An arginine, long and positively charged, sits on a helix beside a stretch of largely nonpolar strand in the target, a DUF3846 domain-containing protein from Dietzia. The binder is a nanobody, numbered sequentially rather than by an antibody scheme. Computation, not experiment, supplies every structure and decides whether a change helps, hurts or leaves binding alone.

Target: MGTTGLLVGADGTLAAVTVAQANGSHLASMYSHIGCRTVDVISVSTNAGTLDVWVDDEGAFTAAQNVIMSAVLTALTGHSALTFGNALILTSNDEGETLSLTAEQRHLITEVHKVAQAIPGVQDEIEAATLDAILAGRY

Starting nanobody: QVQLQESGGGLVQAGGSLRLSCAASGSIINIVSMTWYRQAPGKQREWVATMEGNGDLSYASSVEGRFTLSRDNAKNTVYLQMNSLKPEDTAVYYCNLWQEGPEYWGQGTQVTVSS

Predicted complex (target, then binder):
């Protein structure tokens, strides 16, 4: 069994993904799921534990804004957040080891994602962000 | 495409037991988890219990010790044995499946626990 996370697509989708290890590292699999060459991480403390949001480190220059993930992060942190491209959510232990999401963490993410999807006008914002990225040559 | 069918709900007196079933059919590839949720009238949907693809089990604190998950691998069916039922367990119980990629839901089965 690989490490299981949730992928929050810049297109507004939510999908379960398996993140494999190669030579003790999850990086190659993260790159593949996110669609990038380098990653950055946004760590969020929640009542269900730590969520690690992995994104393209260069996403502001290479990908569309992820309107849904930005809304989810704002809801979870209480701070305005801006993310780009597909976002891969996993968890970690106190030793920094990347781990599968727990059932409670998957539930939390699914519920906040559902609320974000229900924001009036959010689908228009997703489409606009995608078009802006295409016109800027990011896709 | 995956379909989930819940069964086993009904009316029971407090202290009684029920066994719910969730049978999965269709294009089942790589199951990440099978989960029971419940929703009482006017309340938010509540997580109850999950079986991970590797067989690990987890339970909400409100049901731990009273509810037990089990699986019949030959039938792609997960069971929720509910013992020592209380009126506060009254809800529609929903089965949920994450496989690699999408999430699927059943239509729910009603459990009513009378005092």
């Amino acid at each position: 069994m690989g490490t299981t996370g949730l992928l929050v697509g810049a297109d507004g989708t939510l999908a379960a993904v398996t993140v494999a290890q190669a030579n003790g590292s999850h990086l190659a699999s993260m790159y593949s799921h996110i669609g990038c060459r380098t990653v950055d991480v946004i760590s969020v403390s929640t009542n269900a534990g730590t969520l690690d949001v992995w994104v393209d480190d260069e996403g502001a220059f290479t990908a569309a804004q992820n309107v849904i993930m930005s809304a989810v992060l704002t809801a979870l942190t209480g701070h305005s957040a801006l993310t780009f491209g597909n976002a891969l959510i996993l968890t970690s232990n106190d030793e920094g080891e990347t781990l599968s999401l727990t059932a409670e963490q998957r539930h939390l993410i699914t519920e906040v994602h559902k609320v974000a999807q229900a924001i009036p006008g959010v689908q228009d914002e997703i489409e606009a962000a995608t078009l802006d990225a295409i016109l800027a040559g990011r896709y | 495409q995956v379909q989930l069918q819940e069964s086993g709900g009904g009316l029971v007196q407090a202290g009684g037991s029920l066994r719910l079933s969730c049978a999965a059919s269709g294009s089942i590839i790589n199951i990440v988890s099978m989960t029971w949720y419940r929703q009482a009238p006017g309340k938010q949907r509540e997580w109850v219990a999950t079986m991970e693809g590797n067989g690990d089990l987890s339970y909400a604190s409100s049901v731990e010790g009273r509810f037990t998950l089990s699986r019949d691998n030959a039938k792609n069916t997960v069971y929720l044995q509910m013992n020592s039922l209380k009126p506060e367990d009254t809800a529609v119980y929903y089965c949920n499946l994450w496989q690699e990629g999408p999430e699927y839901w059943g239509q729910g089965t009603q459990v009513t626990v009378s005092s």

That arginine, Arg106, forms a salt bridge with the binder's Glu52. Along the same helix, binder Thr50, Trp47 and Tyr37 cover Ala103 and His107, while binder Arg45 pairs with Glu111. The binder's CDR3 loop lies against the target's strands. This design is the first reference, and a variant replaces the reference only by outperforming it.

What does Asn30Val/Ser33Arg do in CDR1? The variant is far less likely to bind, by the model. Binder Asn30 and Ser33 only graze target Thr18 and Arg106, respectively, yet the variant has no reliable placement. An arginine beside the target's own arginine may be repelled, though the valine could also contribute.

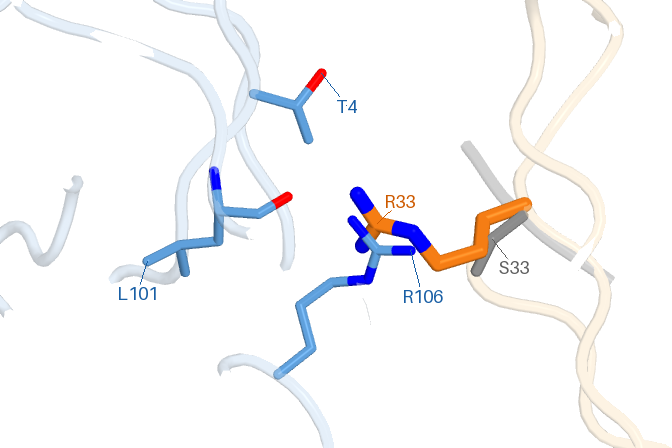
Ser33Arg on the earlier pose near target Thr4, Leu101 and Arg106, with the old side chain gray, the new one orange and target residues blue. In every panel, a dashed line is a polar contact in that particular model; the text follows the consensus of the predictions, so the two can differ.

How about Ser33Val/Gly101Ile? The predicted effect is strongly negative, and no dependable complex emerges. In the reference, the backbone of binder Gly101 in CDR3 hydrogen-bonds to the backbone of target Ala16. Glycine permits close approaches and unusual bends, which a branched isoleucine may prevent.

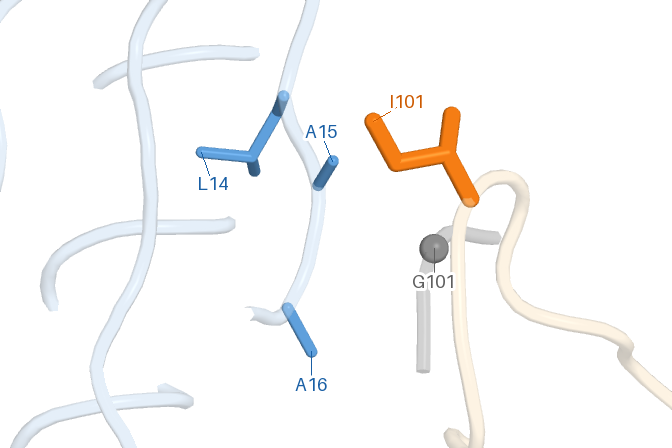
Gly101Ile on the earlier pose, with target Leu14, Ala15 and Ala16.

Where do two new charges, Thr50Lys/Gly101Asp, take the design? It comes out far behind in the prediction, without a credible pose. Lysine replaces a CDR2 threonine resting on target Ala103 and may bring positive charge too near Arg106. Aspartate, like isoleucine, adds a side chain where the binder's backbone meets the strand.

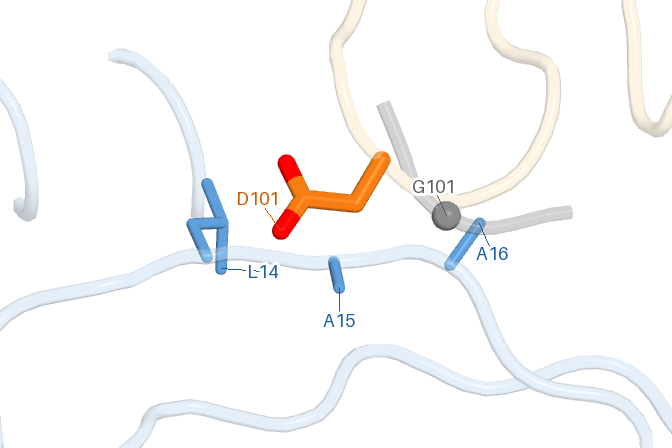
Gly101Asp on the earlier pose, beside target Leu14, Ala15 and Ala16.

What follows from Thr50Tyr/Glu52Tyr in CDR2? This pair is expected to enhance affinity, and it becomes the reference. Binder Tyr50 keeps the contact with target Ala103 and also lies against Arg106, hydrogen-bonding to it. Binder Tyr52 gives up the salt bridge and settles on target Ser100 and Thr102. Elsewhere, binder Val32 reaches Ala16 and Trp47 gains a hydrogen bond to Glu104. The broader coverage plausibly outweighs the lost charge pair, but neither tyrosine can be credited alone.

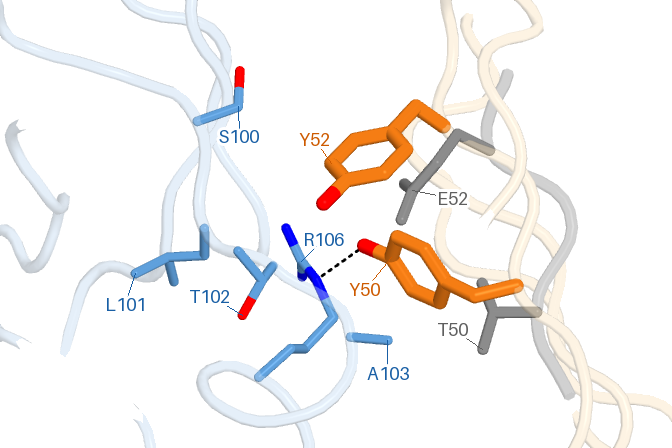
Thr50Tyr/Glu52Tyr with target Ser100, Leu101, Thr102, Ala103 and Arg106.

With those tyrosines as the baseline, how does Tyr50Leu/Trp98Met fare? It falls far behind in the prediction and cannot be placed with confidence. Binder Trp98 in CDR3 spreads over target Leu6, Leu14, Ala15 and Ala16. Both replacements are hydrophobic, but neither offers a broad, rigid ring, and leucine cannot make tyrosine's hydrogen bond.

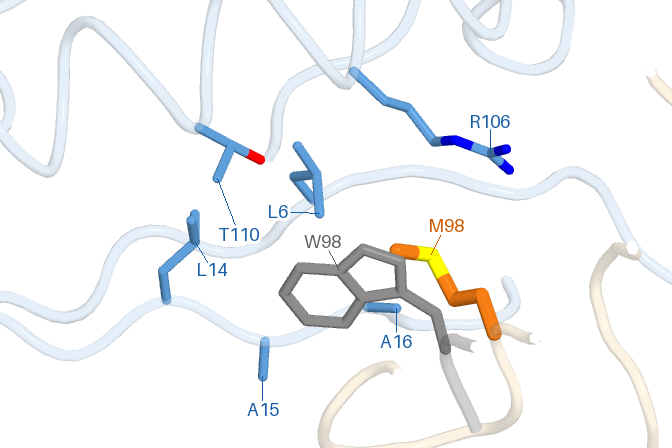
Trp98Met with target Leu6, Leu14, Ala15, Ala16, Arg106 and Thr110.

And Asn30Leu/Val32Ile, back in CDR1? By the model, binding becomes much less likely. Binder Leu30 still just brushes target Thr18, and Ile32 touches Thr4 and Ala16 as valine does. Binder Trp47 trades its hydrogen bond to target Glu104 for simple packing, but such similar contacts do not explain so large a drop.

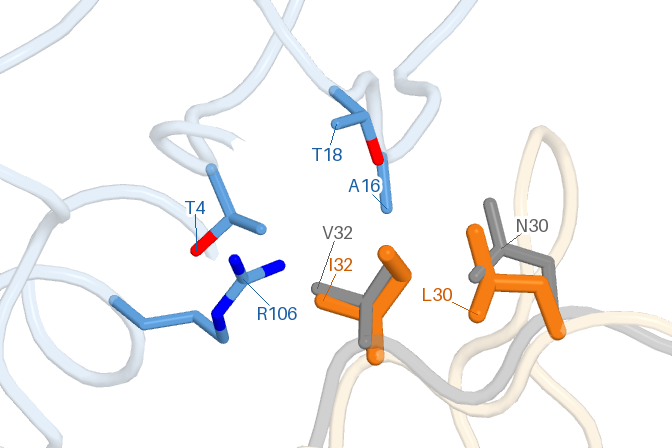
Asn30Leu/Val32Ile near target Thr4, Ala16, Thr18 and Arg106.

What does the model make of Val32Pro/Tyr52Ser? It expects a sharp reduction in affinity and finds no convincing pose. Proline constrains the backbone and could reshape CDR1 where binder Val32 meets target Thr4 and Ala16. Serine is probably too short to cover target Ser100 and Thr102 as the tyrosine does.

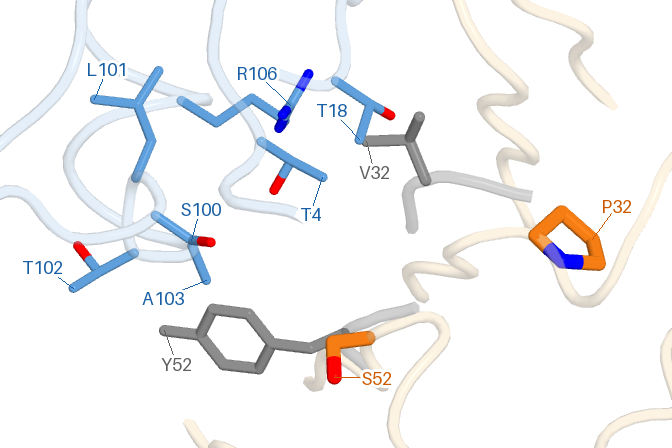
Val32Pro/Tyr52Ser on the earlier pose, with target Thr4, Thr18, Ser100, Thr102 and Arg106.

How does CDR3 respond to Trp98Glu/Gly101Val? The predicted effect is heavily negative, leaving the pose unresolved. Glutamate would put a charge on the nonpolar patch around target Leu6 and Leu14, where shedding water is costly. Valine, meanwhile, may disturb the backbone pairing with target Ala16.

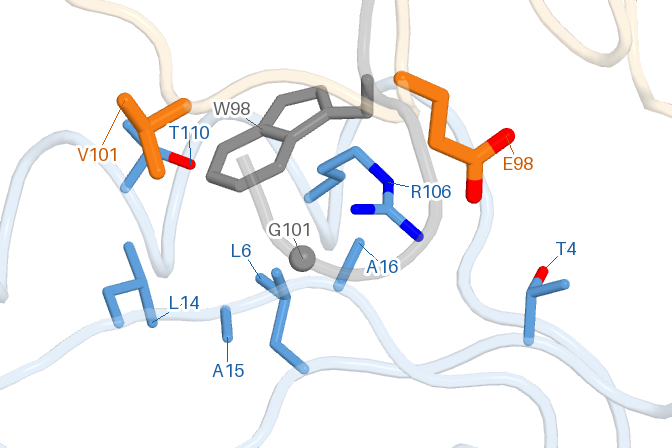
Trp98Glu/Gly101Val on the earlier pose, with target Leu6, Leu14, Ala15 and Ala16.

What happens with Tyr50Asp/Glu100Gly? The variant is much less likely to bind, by the model, and it docks differently. In the reference, binder Glu100 lies against target Val17 and Thr18, hydrogen-bonding to both the side chain and backbone of Thr18. Glycine has no side chain for that job and ends up skimming target Gln117 and Gln123, while binder Asp50 hydrogen-bonds to His107. Losing holds on both strand and helix may let the nanobody shift.

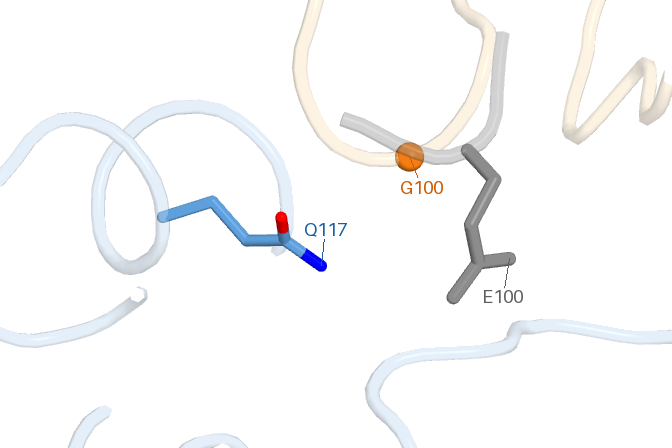
Glu100Gly near target Gln117, with the old binder laid onto the new pose.

Where does Tyr50Thr/Gln99Thr land? Far behind, in the prediction, with no trustworthy placement. Restoring threonine at binder position 50 presumably forfeits the ring's contact with target Arg106. Yet the starting design docks with Thr50, so its altered neighbor at 52 may matter too, as may the branched residue replacing Gln99, which only grazes target Ala16.

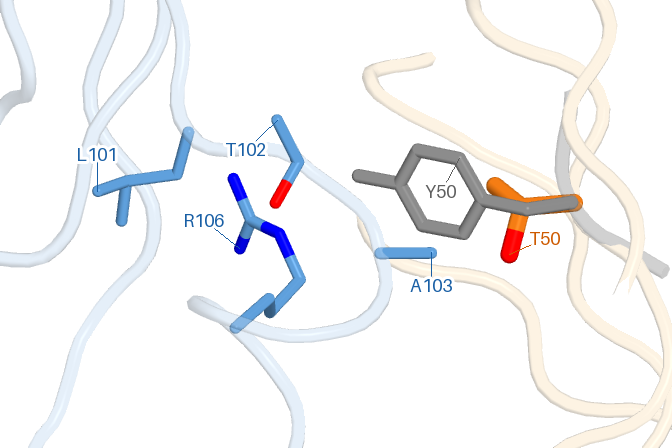
Tyr50Thr on the earlier pose, with target Leu101, Thr102, Ala103 and Arg106.

What if a tyrosine changes places, as in Tyr50Val/Glu100Tyr? Affinity is expected to drop steeply, and the model settles on no clear pose. Valine lacks tyrosine's reach toward target Arg106. At binder position 100, a bulky ring is unlikely to reproduce glutamate's hydrogen bonds to target Thr18.

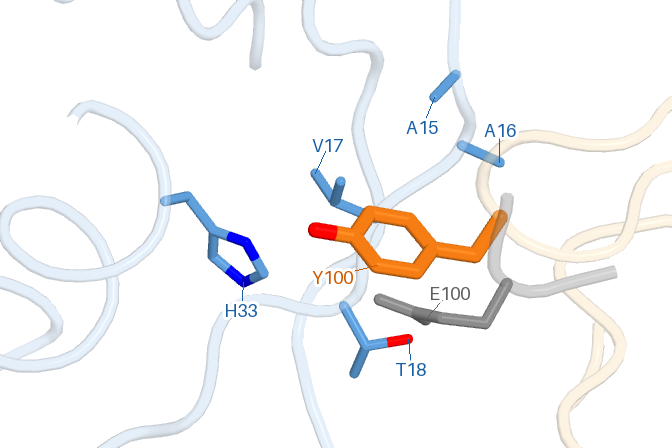
Glu100Tyr on the earlier pose, with target Ala15, Ala16, Val17, Thr18 and His33.

How does Tyr52Asp/Gln99Met compare? It comes out ahead in the prediction and takes over as the reference. Binder Asp52 has no lasting target contact, so the packing on Ser100 and Thr102 is gone, and Met99 brushes target Ala16 as lightly as glutamine does. These contacts do not account for the gain, though they show that a ring at 52 is dispensable here. In this model, binder Trp98 also touches target Thr110, and Tyr50 rests on Arg106 without the hydrogen bond.

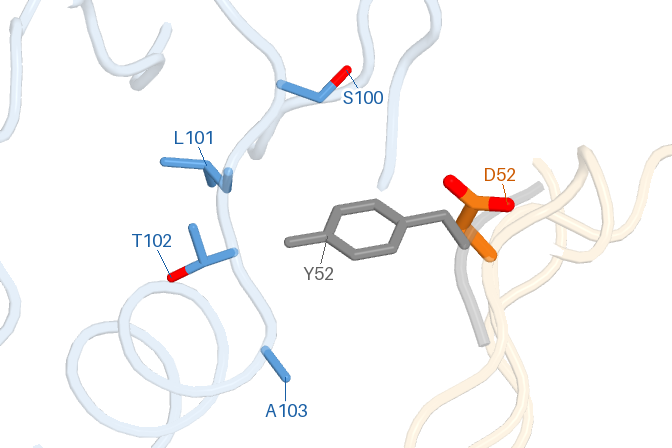
Tyr52Asp with target Ser100, Leu101, Thr102 and Ala103.

Starting from that design, what does Trp98Phe/Gly101Val bring? A large negative effect is predicted, and no reliable complex forms. Phenylalanine is aromatic but smaller, and may not span the target from Leu6 and Leu14 to Thr110. Since binder Gly101 is replaced too, the result cannot tell us whether phenylalanine alone would serve.

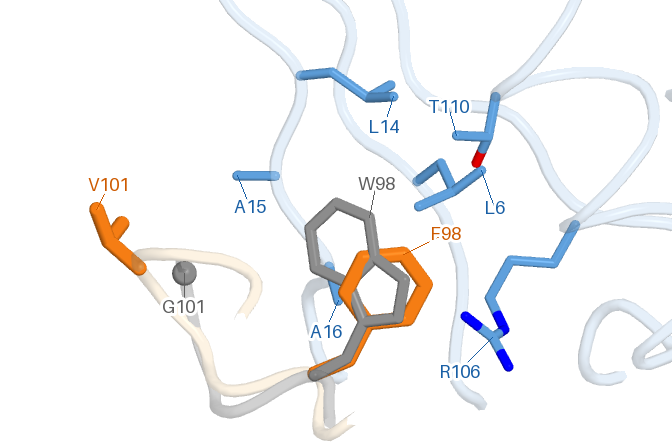
Trp98Phe/Gly101Val with target Leu6, Leu14, Ala15, Ala16, Arg106 and Thr110.

What about Tyr50Asp/Trp98Leu? This variant is expected to reduce affinity greatly. Binder Asp50 stays on target Ala103 and forms a salt bridge with Arg106, while Tyr37 gains a hydrogen bond to His107. However, binder Leu98 retains only Ala16 from the tryptophan's footprint, and Glu100 loses its packing on target Val17. The new polar contacts apparently cannot repay the lost nonpolar coverage.

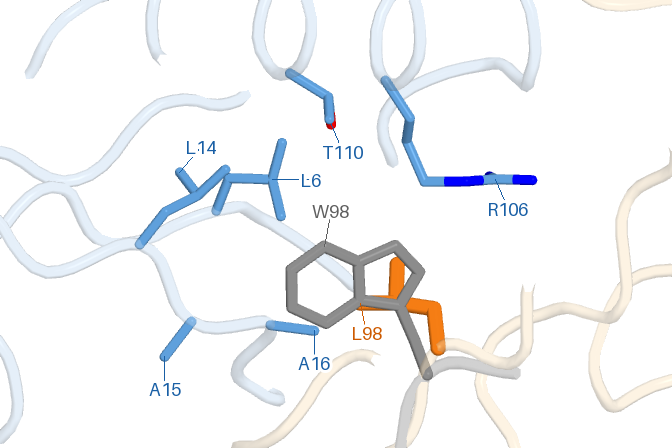
Trp98Leu with target Leu6, Leu14, Ala15, Ala16, Arg106 and Thr110.

How is Tyr50Phe/Asn54Gln received? The model rates it far less likely to bind and gives it no firm pose. Binder position 50 loses only a hydroxyl, and position 54, in slight contact with target Met1, grows by one carbon. The hydroxyl may suit the polar surroundings of target Arg106, but the reference shows no hydrogen bond there, so the size of the loss is unexplained.

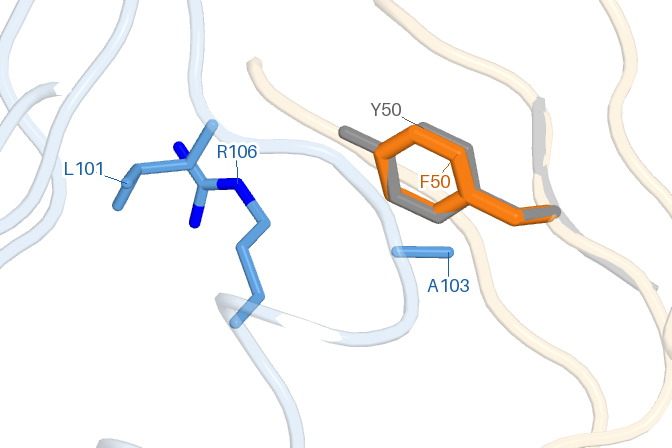
Tyr50Phe on the earlier pose, with target Leu101, Ala103 and Arg106.

And what comes of Tyr50Phe/Gly101Leu? The prediction puts it far behind, again without a dependable placement. Leucine may crowd the binder's backbone contact with target Ala16. Both variants with Phe50 fare poorly, which hints that tyrosine's hydroxyl matters, although each carries a second change.

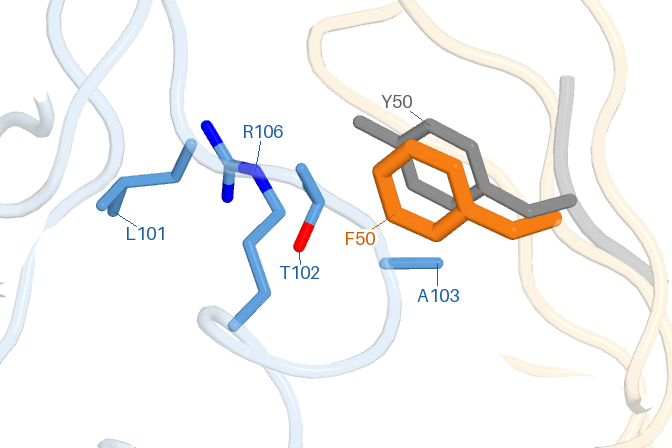
Tyr50Phe on the earlier pose, with target Leu101, Thr102, Ala103 and Arg106.

The best design overall carries Thr50Tyr/Glu52Asp/Gln99Met. It comes out far ahead of the start in the prediction, though its modelled interface is only moderately certain.

Final nanobody: QVQLQESGGGLVQAGGSLRLSCAASGSIINIVSMTWYRQAPGKQREWVAYMDGNGDLSYASSVEGRFTLSRDNAKNTVYLQMNSLKPEDTAVYYCNLWMEGPEYWGQGTQVTVSS

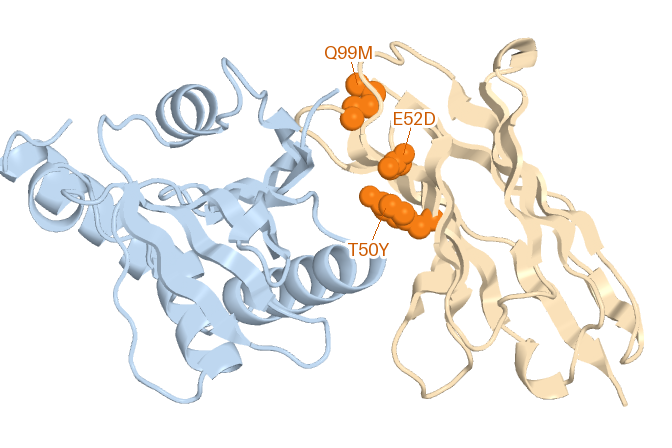
The final complex, with the target pale blue, the binder pale orange and side chains that differ from the start as orange spheres.

The predictions favor a binder that holds the target's strands and helix together. On the strands, that means a broad tryptophan at binder position 98 over Leu6, Leu14, Ala15 and Ala16, a glutamate at 100 hydrogen-bonding to Thr18, and a glycine at 101 pairing with the backbone of Ala16. A compact binder Val32 adds contact with Thr4 and Ala16.

On the helix, they favor tyrosine at binder position 50 against Ala103 and Arg106, supported by the framework's Trp47 and Tyr37 around His107 and its Arg45 opposite Glu111. These framework residues are never varied, so their case rests on contacts alone. Binder positions 52 and 99 appear more adaptable, with aspartate and methionine the preferred pair, and a salt bridge to Arg106 seems optional.

The predictions discourage shrinking or charging binder Trp98, replacing Tyr50 or Glu100, adding a side chain at 101, and bringing positive charge near target Arg106. The CDR1 changes tried also fare poorly, even mild ones. Because every variant combines two changes, each of these preferences is an inference from the pattern.